# Designing a minibinder against a Streptosporangium hydrolase

The target is an alpha/beta fold hydrolase from Streptosporangium.

Target sequence: MADVAAVVDEVGLHRPVIVGHSLGGMVAALWAGEHPECPLAVNLDGHGNPTRPGQFLGLDEASAARACREMTLFLGEMGQGLPASLVQVMREVDALDLFAAYRAALCPLLVVSGDGMAFSGMFPEHLVSAWEAYCAWLRHELKAAARESSLVREASLPTGHDPHLEDPEALLRLLVGHLGQLNQEERSG

Starting binder sequence: SDYDVAFIAPDGRILALKLDDDGNGITFYEFPASDSDSDSDSDSDDEVTDDNARRFLELEAEMASQ

Here is the predicted structure of the unmutated complex.
Amino acid sequence: MADVAAVVDEVGLHRPVIVGHSLGGMVAALWAGEHPECPLAVNLDGHGNPTRPGQFLGLDEASAARACREMTLFLGEMGQGLPASLVQVMREVDALDLFAAYRAALCPLLVVSGDGMAFSGMFPEHLVSAWEAYCAWLRHELKAAARESSLVREASLPTGHDPHLEDPEALLRLLVGHLGQLNQEERSG
Amino acid sequence: SDYDVAFIAPDGRILALKLDDDGNGITFYEFPASDSDSDSDSDSDDEVTDDNARRFLELEAEMASQ
């Protein structure tokens, strides 16, 4: 974050909109909590992977514990062969309390979600329902954060992980609409 | 693949970045303001325009095609 902010300052960008995708979405969310002058921060389908049983919505305690154990083992296996520095970045993202970060936003923050079940084909059959429970938890917590902070807005597109590549026109309409509304509010306030 | 983060300035400049494959560094890409002459007529010179947002999406598509 500090290195990124320093480069933005050196280039001399005036009140830029920030858009982050996936891991970059976490950067956009954290940026919103540090830059009240930012007119809009956008997180495109960025979130961590599950790390605890409470993140599996709709499961009893024993089932949530199993889901968490098995899912984290599988995701850890999927990460084998990645550079250690990248694994550490991913671990830090997974540990981030994302929804506390959203509630800490000091500028407008738009979170655009794709269909998390687009990933379901990468999971063995016995983990698909666990992933679905995690996606439900993410959606539930995002809607709660949006209700708690007028700066946090959510939208969903029927895309996979890459809304900006899969349906750029739909994303453009969302961005233009939010930017237009924010510009009107600034003139009125 | 695509850029991890992009900053879109009202004057049309775009600064993008991508985490290096090894996770140790960040590569920055600077795109100067487009020579688009019609959208500069806005009363809000300090606001990101529709054309700026469209250009960002075009840059993302170009990067992904590589």

All structures here are computed, and every verdict on binding is a prediction drawn from the modelled interface, not a measurement.

## The first strand and the helix

Trial 1, A6L/D50E/A61K, is predicted to destabilize the complex. Ala6, on the binder's first strand, makes a backbone hydrogen bond with target Val19. Leucine keeps it, adds backbone bonding to target Val17 and reaches the target's Val4, Val7, Leu13 and Ile18. But the pose shifts, and binder Asp2 loses its hydrogen bonds to target His21 and His164. On the binder's helix, position 50 leaves target Val176, and Lys61 finds no partner. The new hydrophobic contacts apparently do not repay these losses, and the starting design remains the baseline.

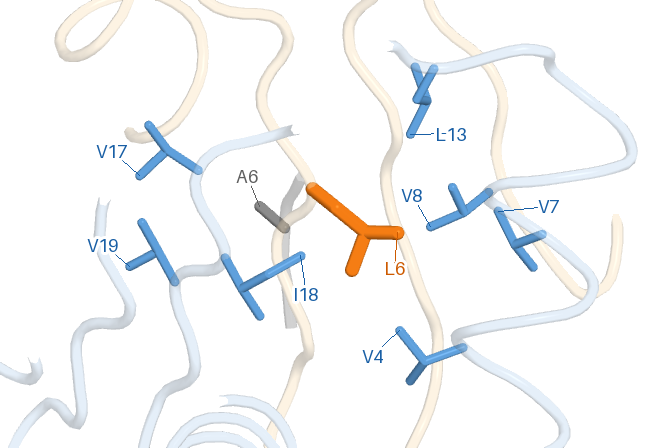
A6L among target Val4, Val7, Leu13 and Val17 to Val19, with the old side chain in gray, the new one in orange and target residues in blue. Each close-up shows one of several predicted models, with close polar atoms joined by dashes; a bond that most other predictions lack is treated as absent in the text.

Trial 2, G23A/L57K, makes binding much less likely, by the model. Leu57 of the binder's helix lies against target His164, Pro168 and Leu172, whereas lysine holds none of them. A charged side chain is plausibly a poor fit for this largely nonpolar patch. In a binder loop, Ala23 gains contact with target Leu86, but the pose moves and binder Asp2 lets go of target His21. Neither replacement is kept.

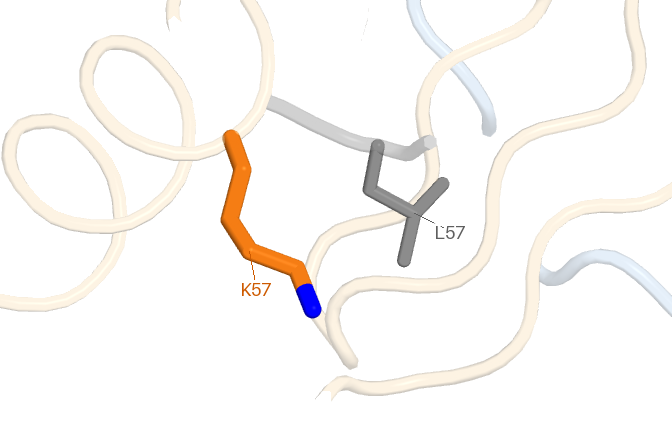
L57K, with the old binder laid onto the new pose and no target residue near enough to draw.

In trial 3, D2P/F7L, the prediction is a less stable complex. Binder Phe7 reaches from the first strand into a hydrophobic cluster of target Val4, Val8, Pro16, Ile18 and Trp31, and the smaller leucine keeps no lasting contact. Proline at binder position 2 cannot reproduce the aspartate's hydrogen bonds to the target histidines. The pose shifts, and since both sites are lost together, either could explain the result. The baseline stands.

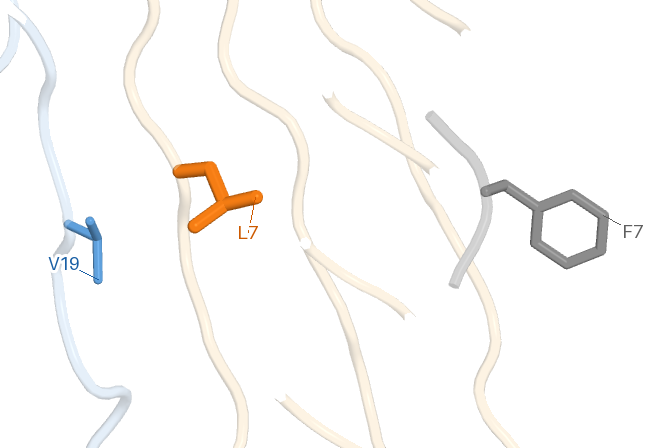
F7L near target Val19, with the old binder laid onto the new pose.

R13N/G23L/A64M, in trial 4, is predicted to destabilize the complex. Arg13, on the binder's second strand, hydrogen-bonds to the backbone of target Val11 and Gly12 and rests against Leu13. The shorter asparagine does neither, and binder Leu23 has no partner. The binder adopts a different pose, in which its position 64 leaves target Leu165 and only grazes Val176 and Leu179. Losing the arginine's reach may contribute, but the rearrangement obscures the individual effects. All three are dropped.

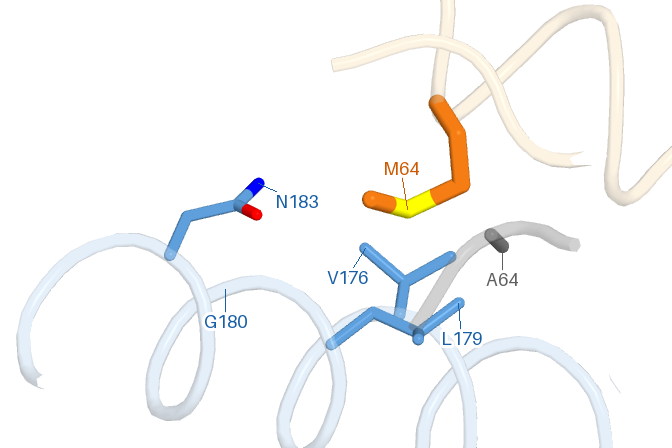
A64M near target Val176, Leu179, Gly180 and Asn183, with the old binder laid onto the new pose.

Trial 5, A6V/D50E, is predicted to stabilize the complex and becomes the baseline. Binder Val6 keeps the backbone bond to target Val19, and binder Glu50 touches target Val176 just as the aspartate does, so the contacts do not explain the gain. Valine favors strands and glutamate suits helices better than aspartate, which may help the binder hold its shape. D50E also appears in trial 1, suggesting that the trouble there lies with A6L, A61K or the combination.

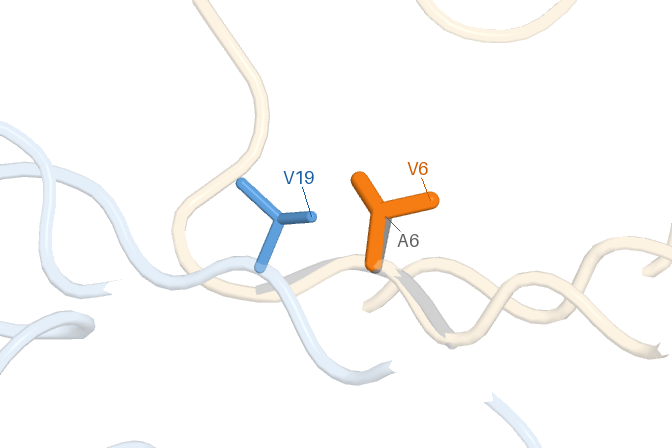
A6V beside target Val19.

## Along the paired strands

With A9M/D21M/S44Q, trial 6 is far less likely to bind, by the model. At the end of the binder's first strand, Ala9 touches target Leu13, and methionine extends that contact to His14 and Pro16. Meanwhile binder Arg13 loses its hold on target Gly12 and Leu13, and binder Leu15 loses target Val8. The larger side chain may be crowding the second strand away. In the binder's loops, position 21 still only brushes target Pro83 and Leu86, and position 44 remains free. The baseline is unchanged.

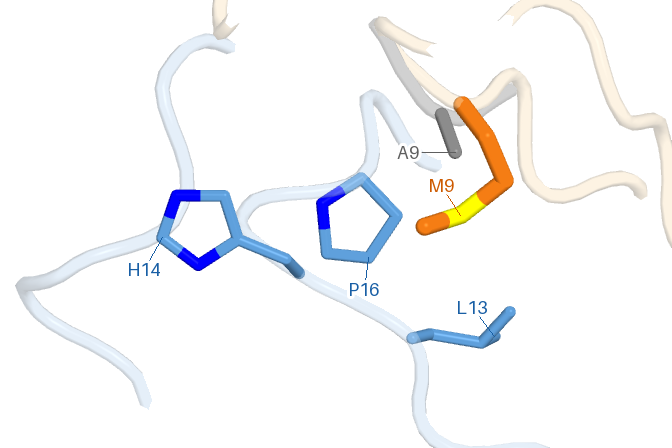
A9M against target Leu13, His14 and Pro16.

Trial 7 introduces D2E/D4S/I8V and is predicted to destabilize the complex greatly. Binder positions 4 and 8 keep their backbone bonds to target His21 and Val17, so the strand pairing survives. Binder Glu2, however, merely skims target His21, without the aspartate's hydrogen bonds to His21 and His164. The charge is the same, which suggests that side-chain length matters here. The binder's helix also suffers: Arg54 loses a salt bridge to target Glu169, and Leu57 slips off target His164 and Pro168. These replacements are discarded.

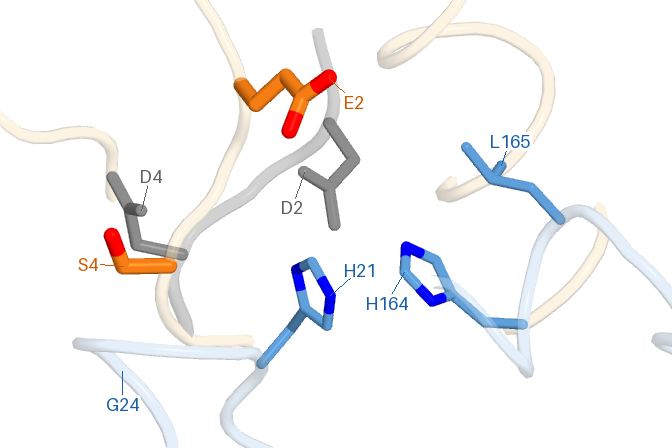
D4S and D2E, with target His21, Gly24, His164 and Leu165.

For trial 8, V5S/A53L/A64D, the model predicts a more stable complex, and this design becomes the baseline. On the binder's first strand, Val5 lies against target Ile18, Gly24 and Val27; serine trades that packing for a hydrogen bond to the Gly24 backbone. On the binder's helix, Ala53 hardly reaches target Leu172, while leucine settles against Leu172, Leu175 and Val176. Binder Asp64 retains the contact with target Leu165. Filling the hydrophobic space beside position 53 is an attractive explanation, though no variant isolates it.

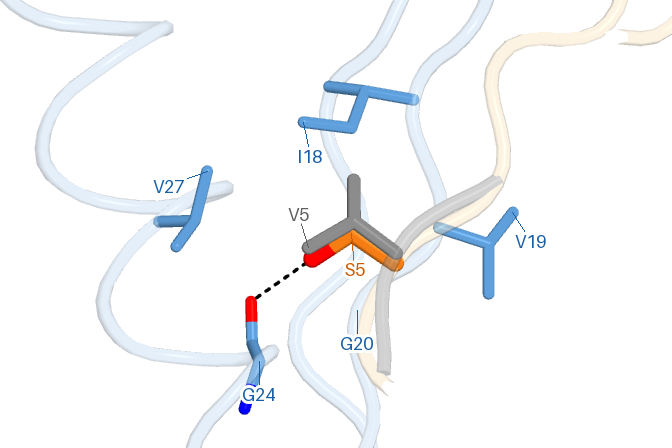
V5S beside target Ile18, Val19, Gly20, Gly24 and Val27.

Trial 9, S5V/E60Q, sharply lowers the modelled likelihood of binding and is set aside. The pose is different: binder Val5, unable to make the serine's hydrogen bond to target Gly24, now only brushes Pro16 and Val17. Binder position 60, stripped of its charge, moves from target His164 to Val176. Valine fits at position 5 in the earlier baselines, so it is not inherently unsuitable. The cause may be E60Q, or valine in combination with the newer helix residues.

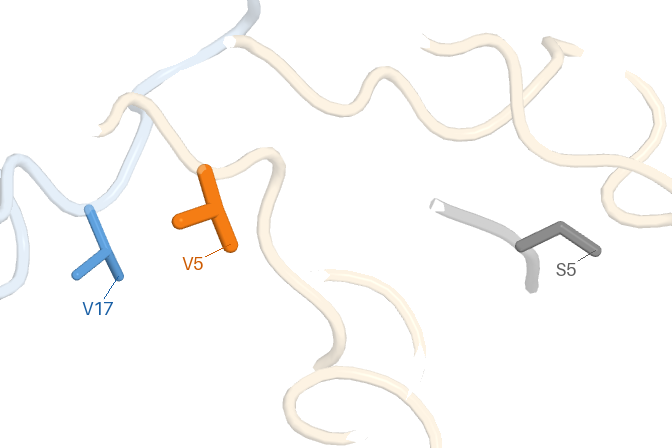
S5V near target Val17, with the old binder laid onto the new pose.

A large predicted destabilization follows S5I/P10S/N24D in trial 10. Again the binder sits differently, with its Ile5 only grazing target Pro16 and Val17. Binder Ser10 moves from the edge of target His14 and Arg15 to that of His21 through Gly24, and binder Asp24 lacks the asparagine's hydrogen bond to target Ser85. Together with trial 9, this hints that Ser5 helps position the strand in this baseline, although losing the loop's rigid proline could also matter. Nothing carries forward.

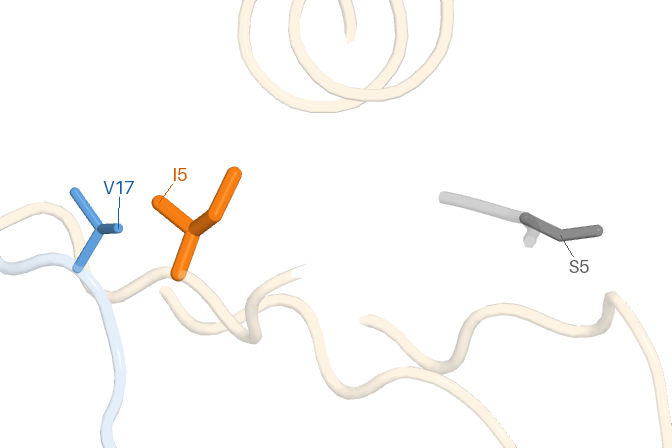
S5I near target Val17, with the old binder laid onto the new pose.

Trial 11, A9M/I26V, is much less likely to bind, by the model, and leaves the baseline in place. The pose shifts, and binder Met9 leaves target Leu13 for glancing contact with His21 and Gly24. On the binder's third strand, shortening Ile26 removes a faint contact with target Val4. Binder Arg13 loses target Val11, Gly12 and Leu13. Both trials containing A9M thus disturb this arginine, suggesting that position 9 has little room to spare.

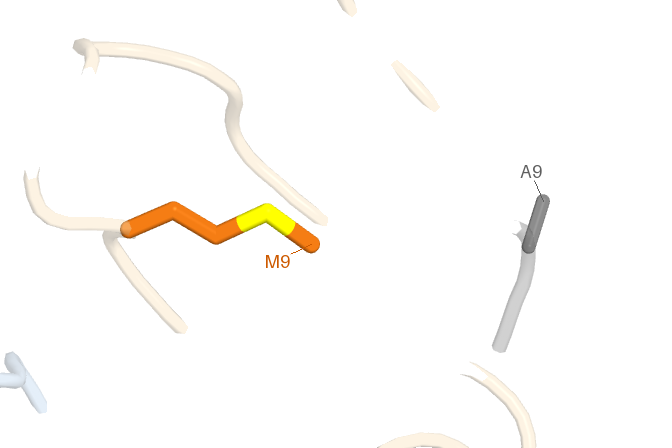
A9M, with the old binder laid onto the new pose and no target residue within drawing range.

## The hydrophobic patches and the histidine pair

In trial 12, F7Y/L53F is predicted to destabilize the complex severely. The binder takes another pose, and its Tyr7 lies against target Val19 and His21, outside the cluster that holds the phenylalanine. Burying a hydroxyl in that nonpolar site would probably be costly. Binder Phe53 keeps target Leu172 and Leu175 but loses Val176, perhaps because a flat ring fits less well than a branched chain. The baseline keeps Phe7 and Leu53.

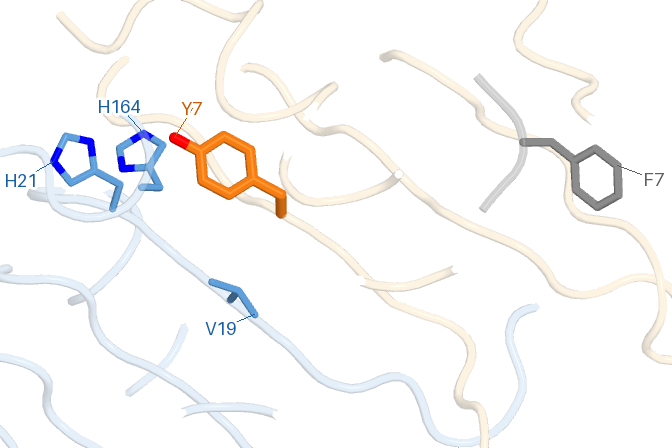
F7Y near target Val19, His21 and His164, with the old binder laid onto the new pose.

Binding is less likely, by the model, with I8L/L15M/D46H in trial 13. Leu15, on the binder's second strand, covers target Val7, Val8, Val11 and Leu13, whereas the unbranched methionine holds only Val7 and Val8. Binder His46 lacks the aspartate's hydrogen bond to target His14, and binder Asp22 loses its backbone bond to target Leu86. Binder position 8 still pairs with target Val17. Thinner packing and lost hydrogen bonds seem to outweigh a few gains elsewhere, and the replacements are not adopted.

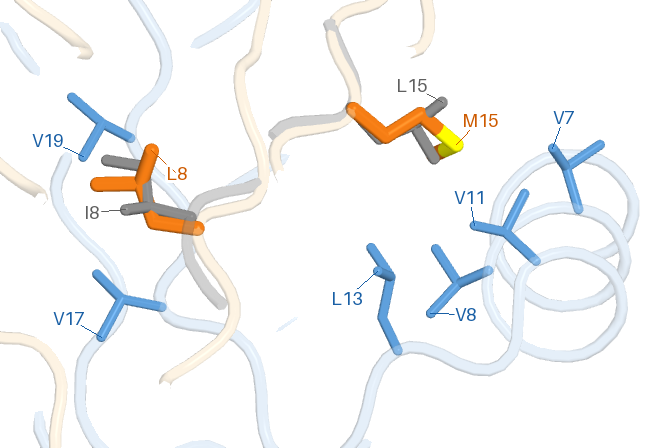
L15M and I8L, with target Val7, Val8, Val11, Leu13, Val17 and Val19.

Trial 14, L19F/F56L/D64E, is predicted to make the complex far less stable. Binder Phe19 gains packing against target Leu23 and Val27, and binder Leu56 keeps the contact with target Val19. Near the end of the binder's helix, Glu64 reaches past target Leu165 to hydrogen-bond with His21 and His164, while binder Asp2 loses those same bonds. The glutamate appears to replace an existing interaction, and it also comes close to the like charge of target Asp162. This set is not retained.

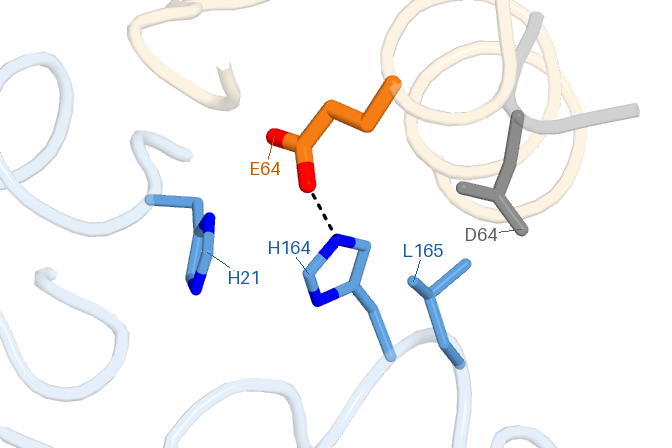
D64E beside target His21, His164 and Leu165.

With P10Y/L17F/E60K, trial 15 is far less likely to bind, by the model, and the baseline holds. In the baseline, binder Pro10 skims target His14 and Arg15, binder Leu17 touches target Val4, and binder Glu60 rests against target His164. The variant cannot be placed reliably, so its contacts are unknown. Reversing the charge beside the histidine or adding aromatic bulk could be responsible, but the structure cannot decide.

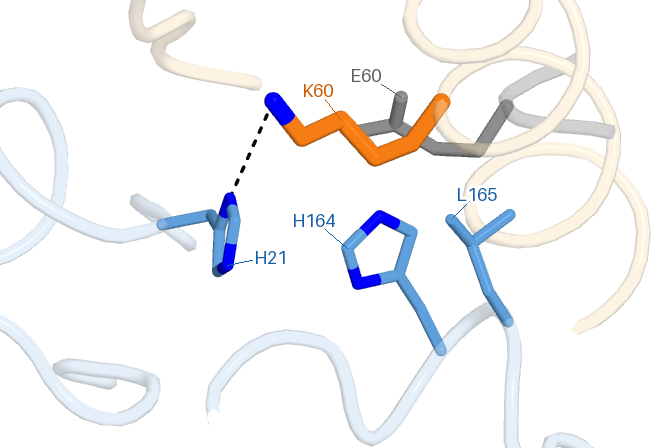
E60K, with target His21, His164 and Leu165.

## What this target wants from a binder

The best design is that of trial 8, carrying V5S/A6V/D50E/A53L/A64D. It is predicted to bind far better than the start, and its interface is modelled with confidence.

Final binder sequence: SDYDSVFIAPDGRILALKLDDDGNGITFYEFPASDSDSDSDSDSDDEVTEDNLRRFLELEAEMDSQ

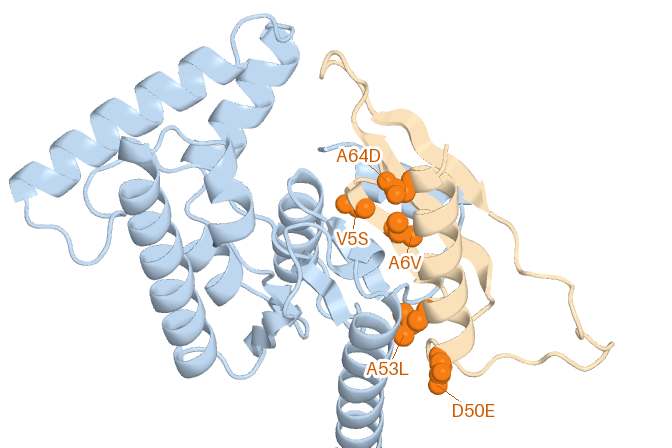
The final complex, with the target in pale blue, the binder in pale orange and side chains that differ from the start as orange spheres.

The predictions favor a binder strand whose positions 4, 6 and 8 pair by backbone hydrogen bonds with target His21, Val19 and Val17. Hydrophobic side chains flank this pairing: binder Phe7 in the cluster around target Trp31, binder Leu15 against the target's first helix, and binder Leu53 and Leu57 on the patch around target Leu172.

The favored polar contacts are precise ones: binder Asp2 to target His21 and His164, binder Ser5 to the target Gly24 backbone, and binder Arg13 to the backbone of target Val11 and Gly12. The predictions also favor valine at binder position 6, a small residue at 9, and glutamate at 50 and 60.

They argue against lysine at binder position 57, a smaller or more polar side chain at 7, methionine at 9, and longer acids at 2 or 64. Because replacements always come in groups, each preference is an inference. The recurring pattern is that new contacts bring no predicted benefit when they come at the expense of the existing anchors.